Designing a minibinder for a bacterial VOC domain-containing protein

Target sequence: MTSPSHAAAPVLIEDVGQIFLRAKDLPRATAFYRDTLRLTLAIEAPNMAFFQVGGLMLMLGVPEQPEFDHPGSIVYFRTPDIGAAHRTLAERGVRLRDQPHVVHRAGGRELWMAFFDDSEGNTLVLMQWK

Starting binder: MSFSSSNNSFFFHSKKIQLGNLILELVISDDEEDDEEVEEVLELFRKFFGNDREFLKQFIKSLRKFMQEQGISSPKAQYVLYELLKMLR

All structures here are computed, and every change in binding reflects how a structure prediction model rates the interface, rather than a measurement.

Q: In the binder, loop residue Phe12 grazes target Glu64, and Gln58 in helix 3 rests on target Pro46. What follows from Phe12→His and Gln58→Asn?

A: Predicted binding is essentially unchanged, so the starting design remains the running best. His12 makes no lasting contact, while Asn58 touches target Ala45 and Pro46. Apparently little depends on Phe12.

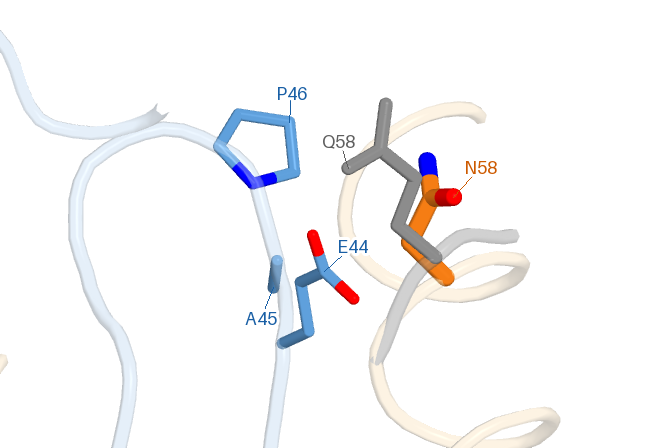
Gln58→Asn beside target Glu44, Ala45 and Pro46, with the old side chain gray, the new one orange and target residues blue. Dashes in these pictures mark polar contacts in a single prediction; the discussion ignores those that don't recur across predictions.

Q: The binder's loop His13 lies against target Phe20 and Phe68, and Phe66 in helix 3 against target Ala42 and Gln52. How does a design with Phe12→Val, His13→Tyr, Gln58→Trp and Phe66→Arg fare?

A: The calculation has no real preference, and nothing is kept. The binder docks differently: Val12 and Tyr13 have no stable contacts, and Arg66 only brushes target Ala42. Trp58 covers target Ala45 and Pro46 and hydrogen-bonds to the Glu44 backbone, perhaps offsetting those losses.

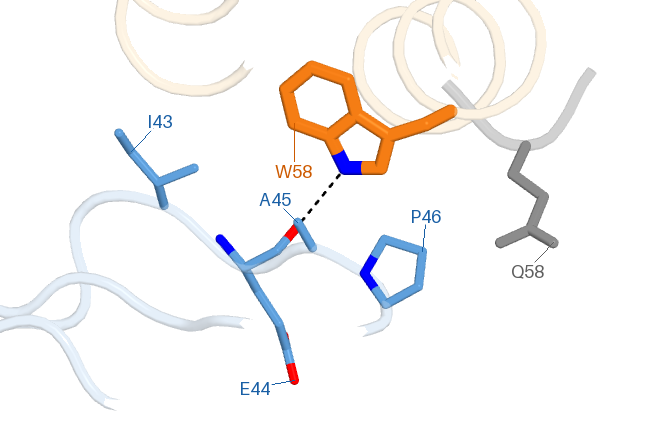
Gln58→Trp near target Ile43 to Pro46, with the old binder superimposed on the new pose.

Q: The binder's Gln18, in helix 1, hydrogen-bonds to the target's own Gln18, and Phe59 in helix 3 leans on target Ile43. What about Gln18→His with Phe59→Trp?

A: This is expected to be a weaker binder and is dropped. The model cannot place it reliably, so a disrupted hydrogen bond and crowding by tryptophan are only possibilities.

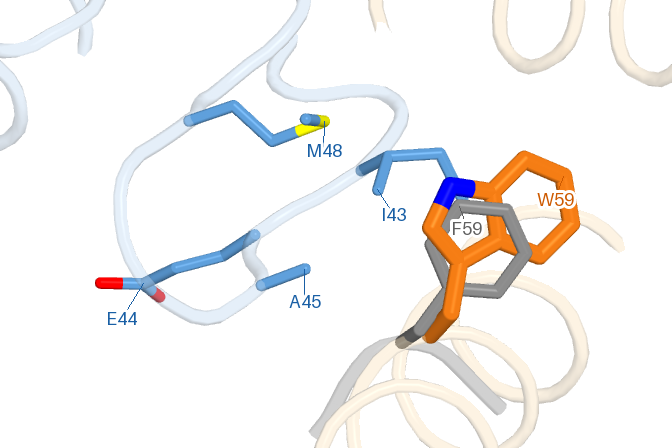
Phe59→Trp with target Ile43, Glu44, Ala45 and Met48.

Q: Binder Leu24 in helix 1 sits among target Ala42, Ile43, Phe50 and Met57. In helix 3, Phe55 covers target Ala45, Pro46 and Met48, while Leu63 joins Phe59 on target Ile43. What do Leu24→His, Phe55→Met, Phe59→Tyr and Leu63→Phe do?

A: The calculation strongly disfavors them, and the running best stands. No dependable pose emerges. Polar histidine seems ill suited to that greasy patch, though any of the four could contribute.

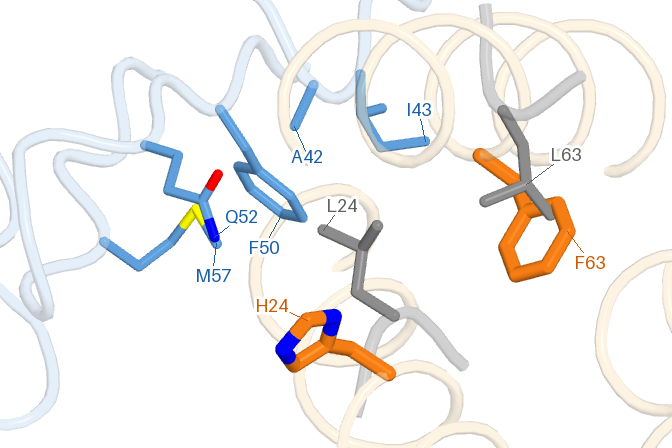
Leu24→His and Leu63→Phe, overlaid on the earlier pose, near target Ala42, Ile43, Phe50 and Met57.

Q: Binder Ile17 in helix 1 contacts target Phe20, Phe50 and Met59, and loop residue Ser9 skims target Gln65. What comes of Ser9→Thr, Phe12→Trp, Ile17→Phe and Phe55→Tyr?

A: A weaker binder is expected, so these are discarded. Its placement is uncertain. All four side chains grow, and a ring at 17 may be too bulky for the hydrophobic surface beneath it.

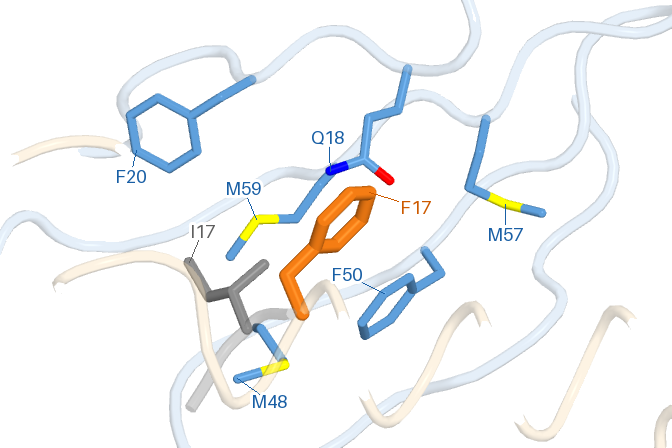
Ile17→Phe among target Phe20, Met48, Phe50 and Met59.

Q: Binder Asn21 in helix 1 hydrogen-bonds to target Gln18 and touches Met59. Ser62 in helix 3 lies on target Ile43 and Glu44, bonding to the latter's backbone. How do His13→Pro, Asn21→Ser, Ser62→Thr and Phe66→Tyr perform?

A: The calculation favors this design, which becomes the running best. Pro13 retains the contacts with target Phe20 and Phe68 and adds a backbone-to-backbone hydrogen bond with Glu64. Ser21 still bonds to target Gln18 and now touches Phe50, while Thr62 preserves serine's interactions. Tyr66 additionally reaches target Thr40 and hydrogen-bonds to Gln52. The binder's Gln18 loses its bond. A stiffer loop and tyrosine's hydroxyl plausibly help, but the credit cannot be divided.

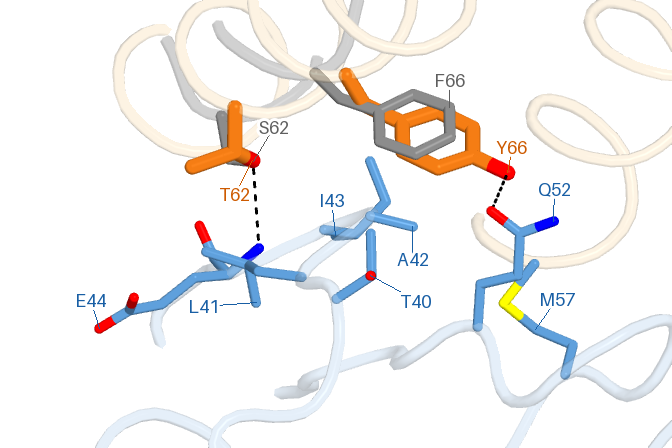
Phe66→Tyr and Ser62→Thr beside target Thr40 to Glu44 and Gln52.

Q: In this running best, binder Phe12 grazes target Gln65 and Phe68, Leu24 meets Phe50 and Met57, Phe55 covers Ala45, Pro46 and Met48, and Phe59 touches Ile43 and Met48. What happens with Phe12→Ile, Leu24→Gln, Phe55→Ile and Phe59→Gln?

A: The design is expected to be a much weaker binder and is set aside. Its docking is unresolved, but two polar amides facing hydrophobic target residues are a likely burden.

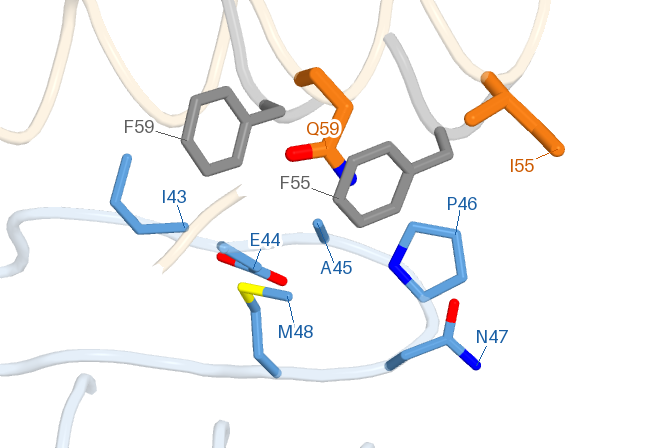
Phe55→Ile and Phe59→Gln, overlaid on the earlier pose, near target Ile43 to Met48.

Q: Binder Gln58 currently lies on target Ala45 and Pro46. What if Gln58→Met accompanies Leu24→Lys, over target Phe50 and Met57?

A: The pair is heavily disfavored by the calculation and goes no further. No convincing complex forms in the model. Since position 58 has tolerated asparagine and tryptophan, burying a charge at 24 is the likelier cause.

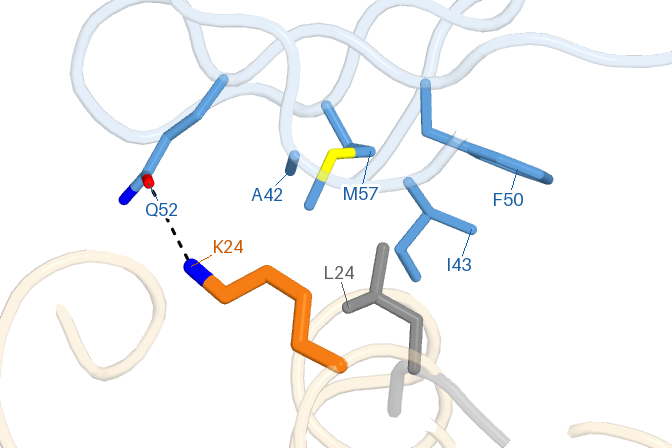
Leu24→Lys among target Ala42, Ile43, Phe50 and Met57.

Q: In the binder's helix 1, Gly20 only just reaches target Met48 and Phe50, and Ile28 brushes target Met57. What results from Phe12→Gly, Gly20→Val, Ile28→Leu and Phe59→Ile?

A: A stronger binder is expected, and all four mutations enter the running best. Val20 nestles against target Ile43, Met48 and Phe50, and Ile59 against Ile43 and Ala45. Gly12 and Leu28 remain marginal. Binder Ile17 trades target Phe20 for Met48, and binder Lys16 leaves target Asn47. Valine probably fills a hydrophobic gap, with the smaller residue at 59 perhaps making room, though neither is tested alone.

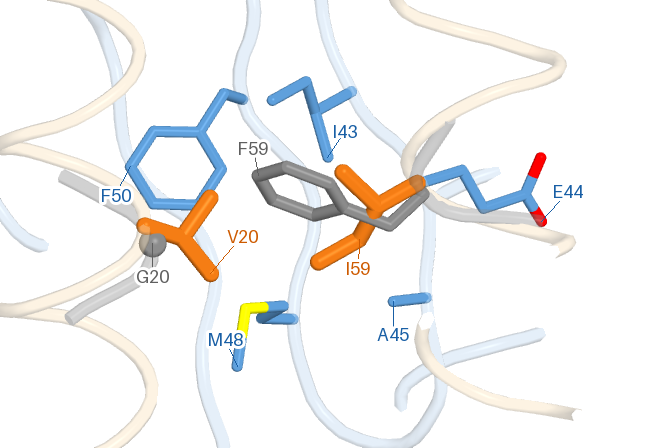
Phe59→Ile and Gly20→Val with target Ile43, Ala45, Met48 and Phe50.

Q: Binder Ser9 now has no regular partner, and Glu25 in helix 1 lightly touches target Gln18. With Phe55 and Ile59 both on target Ala45, how do Ser9→Thr, Glu25→Ala, Phe55→Leu and Ile59→Gly fare?

A: They are sharply disfavored by the calculation and are not retained. The pose is unreliable. Glycine at 59 may both uncover target Ile43 and loosen helix 3.

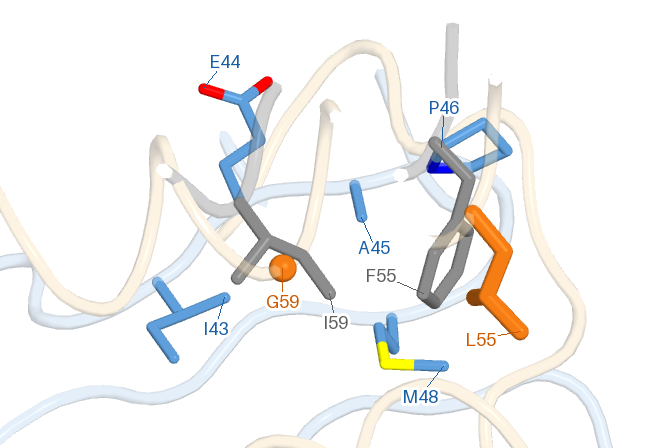
Phe55→Leu and Ile59→Gly, overlaid on the earlier pose, near target Ile43, Ala45, Pro46 and Met48.

Q: Binder loop residue Phe3 has no lasting contact, Ser21 bonds to target Gln18, and Leu63 rests on target Ile43. What is the effect of Phe3→Leu, Ser21→Val, Phe55→Tyr and Leu63→Lys?

A: This should be a far weaker binder by the calculation, leaving the running best untouched. There is no trustworthy structure, but valine cannot make serine's hydrogen bond, and lysine brings charge to a nonpolar contact.

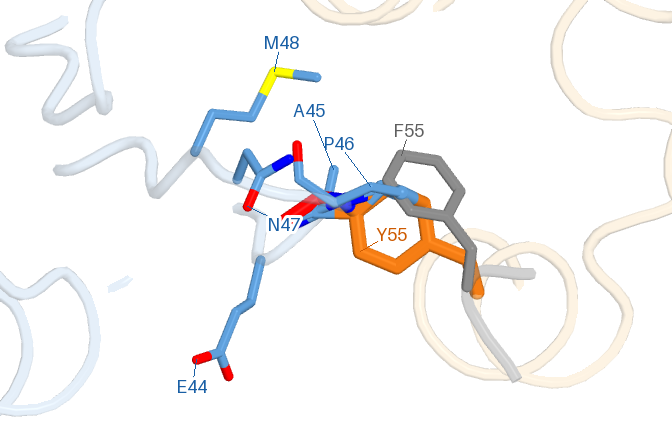
Phe55→Tyr beside target Glu44 to Met48.

Q: Binder Pro13 touches target Phe20, Pro63 and Phe68 and bonds to the Glu64 backbone, while Thr62 bonds to the Glu44 backbone. What of Pro13→Tyr, Leu24→Ile, Glu25→Gln and Thr62→Val?

A: The calculation strongly disfavors the set, so it is abandoned. The binder finds no clear position. Valine lacks threonine's hydroxyl, tyrosine may reshape the loop, and isoleucine's branching could fit poorly at 24.

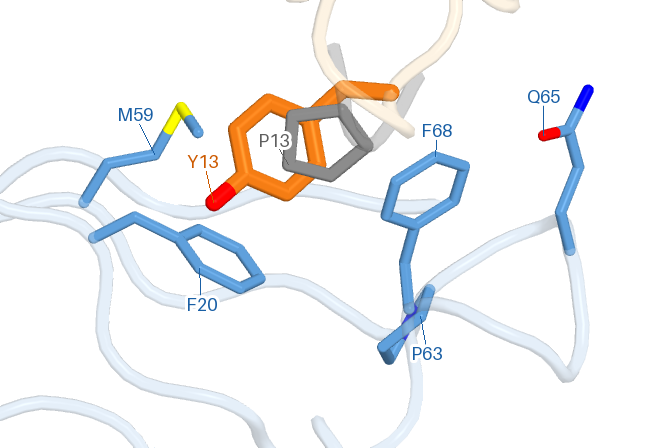
Pro13→Tyr near target Phe20, Pro63, Gln65 and Phe68.

Q: Binder Leu19 in helix 1 makes no consistent target contact, whereas Phe55 still spans target Ala45, Pro46 and Met48. How does Leu19→Ala with Phe55→Ala turn out?

A: It is expected to be a stronger binder and takes over as the running best. Ala19 stays clear of the target, and Ala55 touches only target Pro46. The contacts do not explain the gain; possibly less bulk lets the helices settle better.

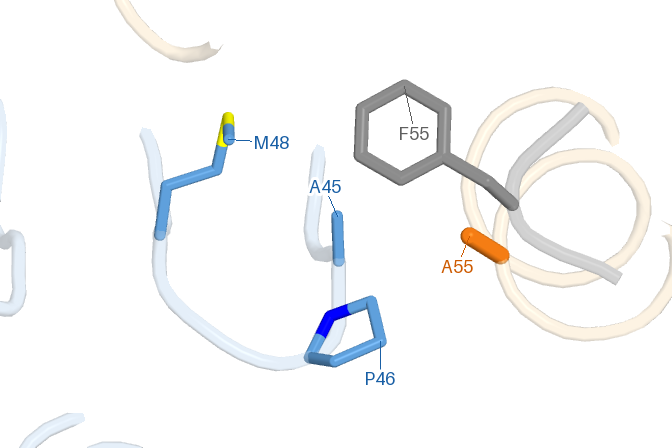
Phe55→Ala with target Ala45, Pro46 and Met48.

Q: Binder loop residue Phe10 rests on target Phe68, Val20 and Leu24 share target Ile43 and Phe50, and Gln58 now hydrogen-bonds to target Glu44. What follows from Phe10→Asn, Val20→Tyr, Leu24→Val and Gln58→Glu?

A: A much weaker binder is expected, and none is adopted. With the arrangement in doubt, candidate causes include crowding at 20, lost packing at 10 and 24, and repulsion between binder Glu58 and target Glu44.

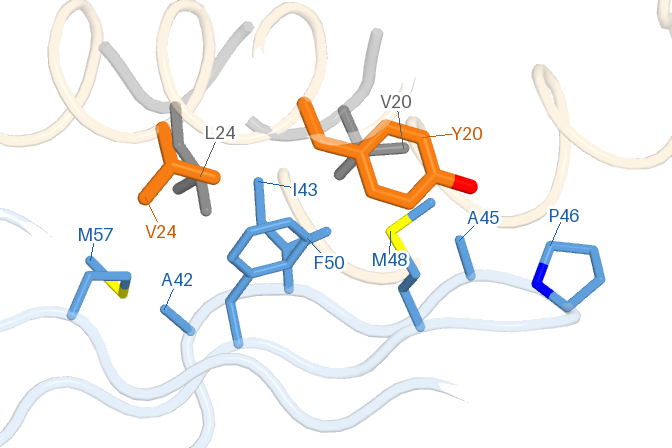
Val20→Tyr and Leu24→Val among target Ala42, Ile43, Met48, Phe50 and Met57.

Q: In the binder's loops, Ser14 touches and hydrogen-bonds to target Glu64, while Gly50 has no stable partner. What do Ser14→Gly and Gly50→Lys change?

A: Predicted binding stays about level, and the running best holds. Gly14 merely grazes target Glu64, and Lys50 engages nothing. Binder Pro13 and Gln58 lose their packing on target Pro63 and Glu44, respectively. The serine's bond appears dispensable, perhaps because water can replace it.

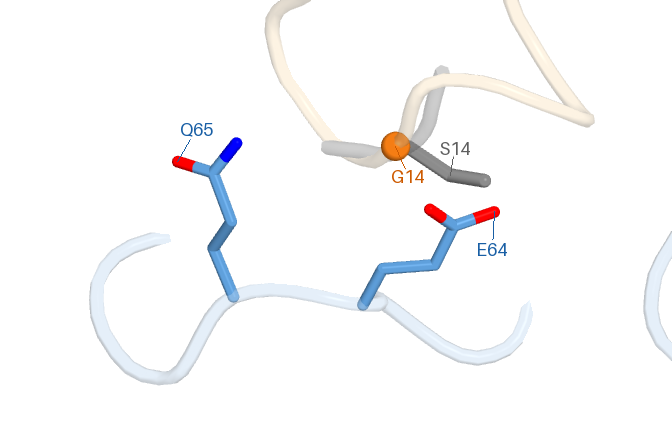
Ser14→Gly beside target Glu64 and Gln65.

Q: Binder Glu25 now hydrogen-bonds to target Gln18, Thr62 to the Glu44 backbone, and Tyr66 to Gln52. How does a design with Leu24→Val, Glu25→Lys, Thr62→Met and Tyr66→Arg fare?

A: The calculation disfavors it by a wide margin, and it is dropped. No binding mode is credible. Three hydrogen-bonding residues change while 24 shrinks, so the damage may be shared; arginine at 66 was tolerated earlier, in a different pose.

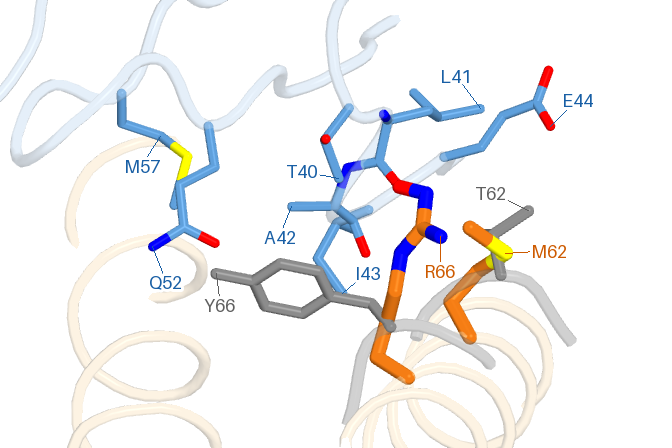
Tyr66→Arg and Thr62→Met beside target Thr40 to Glu44 and Gln52.

Q: Binder Ile17 lies on target Met48, Phe50 and Gly61, and Tyr66 on Thr40, Ala42 and Gln52. What comes of Ser14→Arg, Ile17→Ala, Glu25→Gln and Tyr66→Ser?

A: This is expected to be a weaker binder, so the running best stays. Arg14 disengages, Ala17 touches target Met48 and Met59, Gln25 swaps its hydrogen bond for contact with target Met57, and Ser66 retains only target Ala42. Binder Pro13 loses target Phe20, Pro63 and its backbone bond to Glu64. Scattered new contacts, including binder Leu28 on target Gln52, apparently cannot make up for these losses.

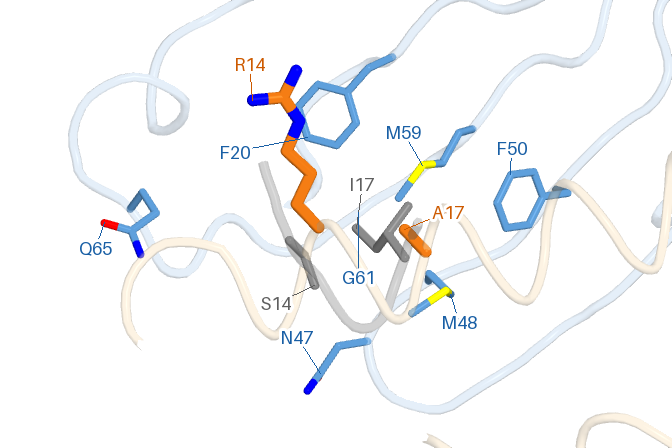
Ile17→Ala and Ser14→Arg near target Phe20, Met48, Phe50, Met59 and Gln65.

The best design overall is the one completed by Leu19→Ala and Phe55→Ala. It also carries Phe12→Gly, His13→Pro, Gly20→Val, Asn21→Ser, Ile28→Leu, Phe59→Ile, Ser62→Thr and Phe66→Tyr. It is expected to be a far stronger binder than the start, with a confidently modelled interface.

Final binder: MSFSSSNNSFFGPSKKIQAVSLILELVLSDDEEDDEEVEEVLELFRKFFGNDREALKQIIKTLRKYMQEQGISSPKAQYVLYELLKMLR

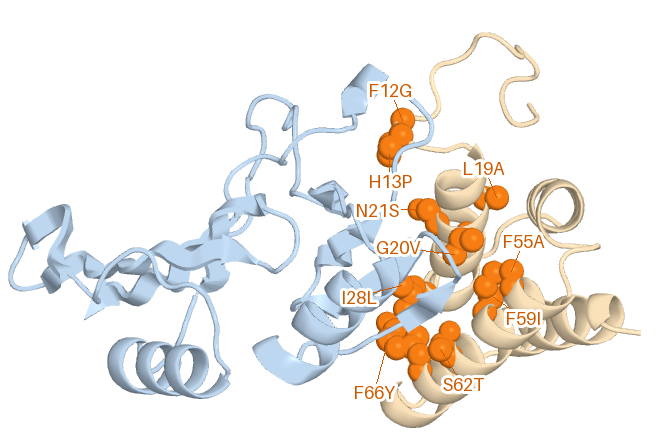
The final complex, with the target pale blue, the binder pale orange and side chains that differ from the start as orange spheres.

The predictions favor medium-sized aliphatic side chains over the target's hydrophobic strands around Ile43, Met48, Phe50 and Met57, supplied by binder Ile17, Val20, Leu24, Ile59 and Leu63. Every design replacing Leu24 is strongly disfavored, although each has other mutations too. Alanine suffices at binder position 55, beside target Pro46, and Pro13 and Phe10 suit target Phe68.

Around this core, the predictions favor hydrogen bonds from binder Ser21 and Glu25 to target Gln18, Thr62 to the Glu44 backbone, and Tyr66 to Gln52. Binder positions 12, 14 and 58 look more forgiving. Since mutations come in groups, the cautions are inferences: avoid polar or charged groups in the core, bulky rings at 17, 20 and 59, stripping 17 or 59 down to alanine or glycine, and losing the hydroxyls at 21 and 62.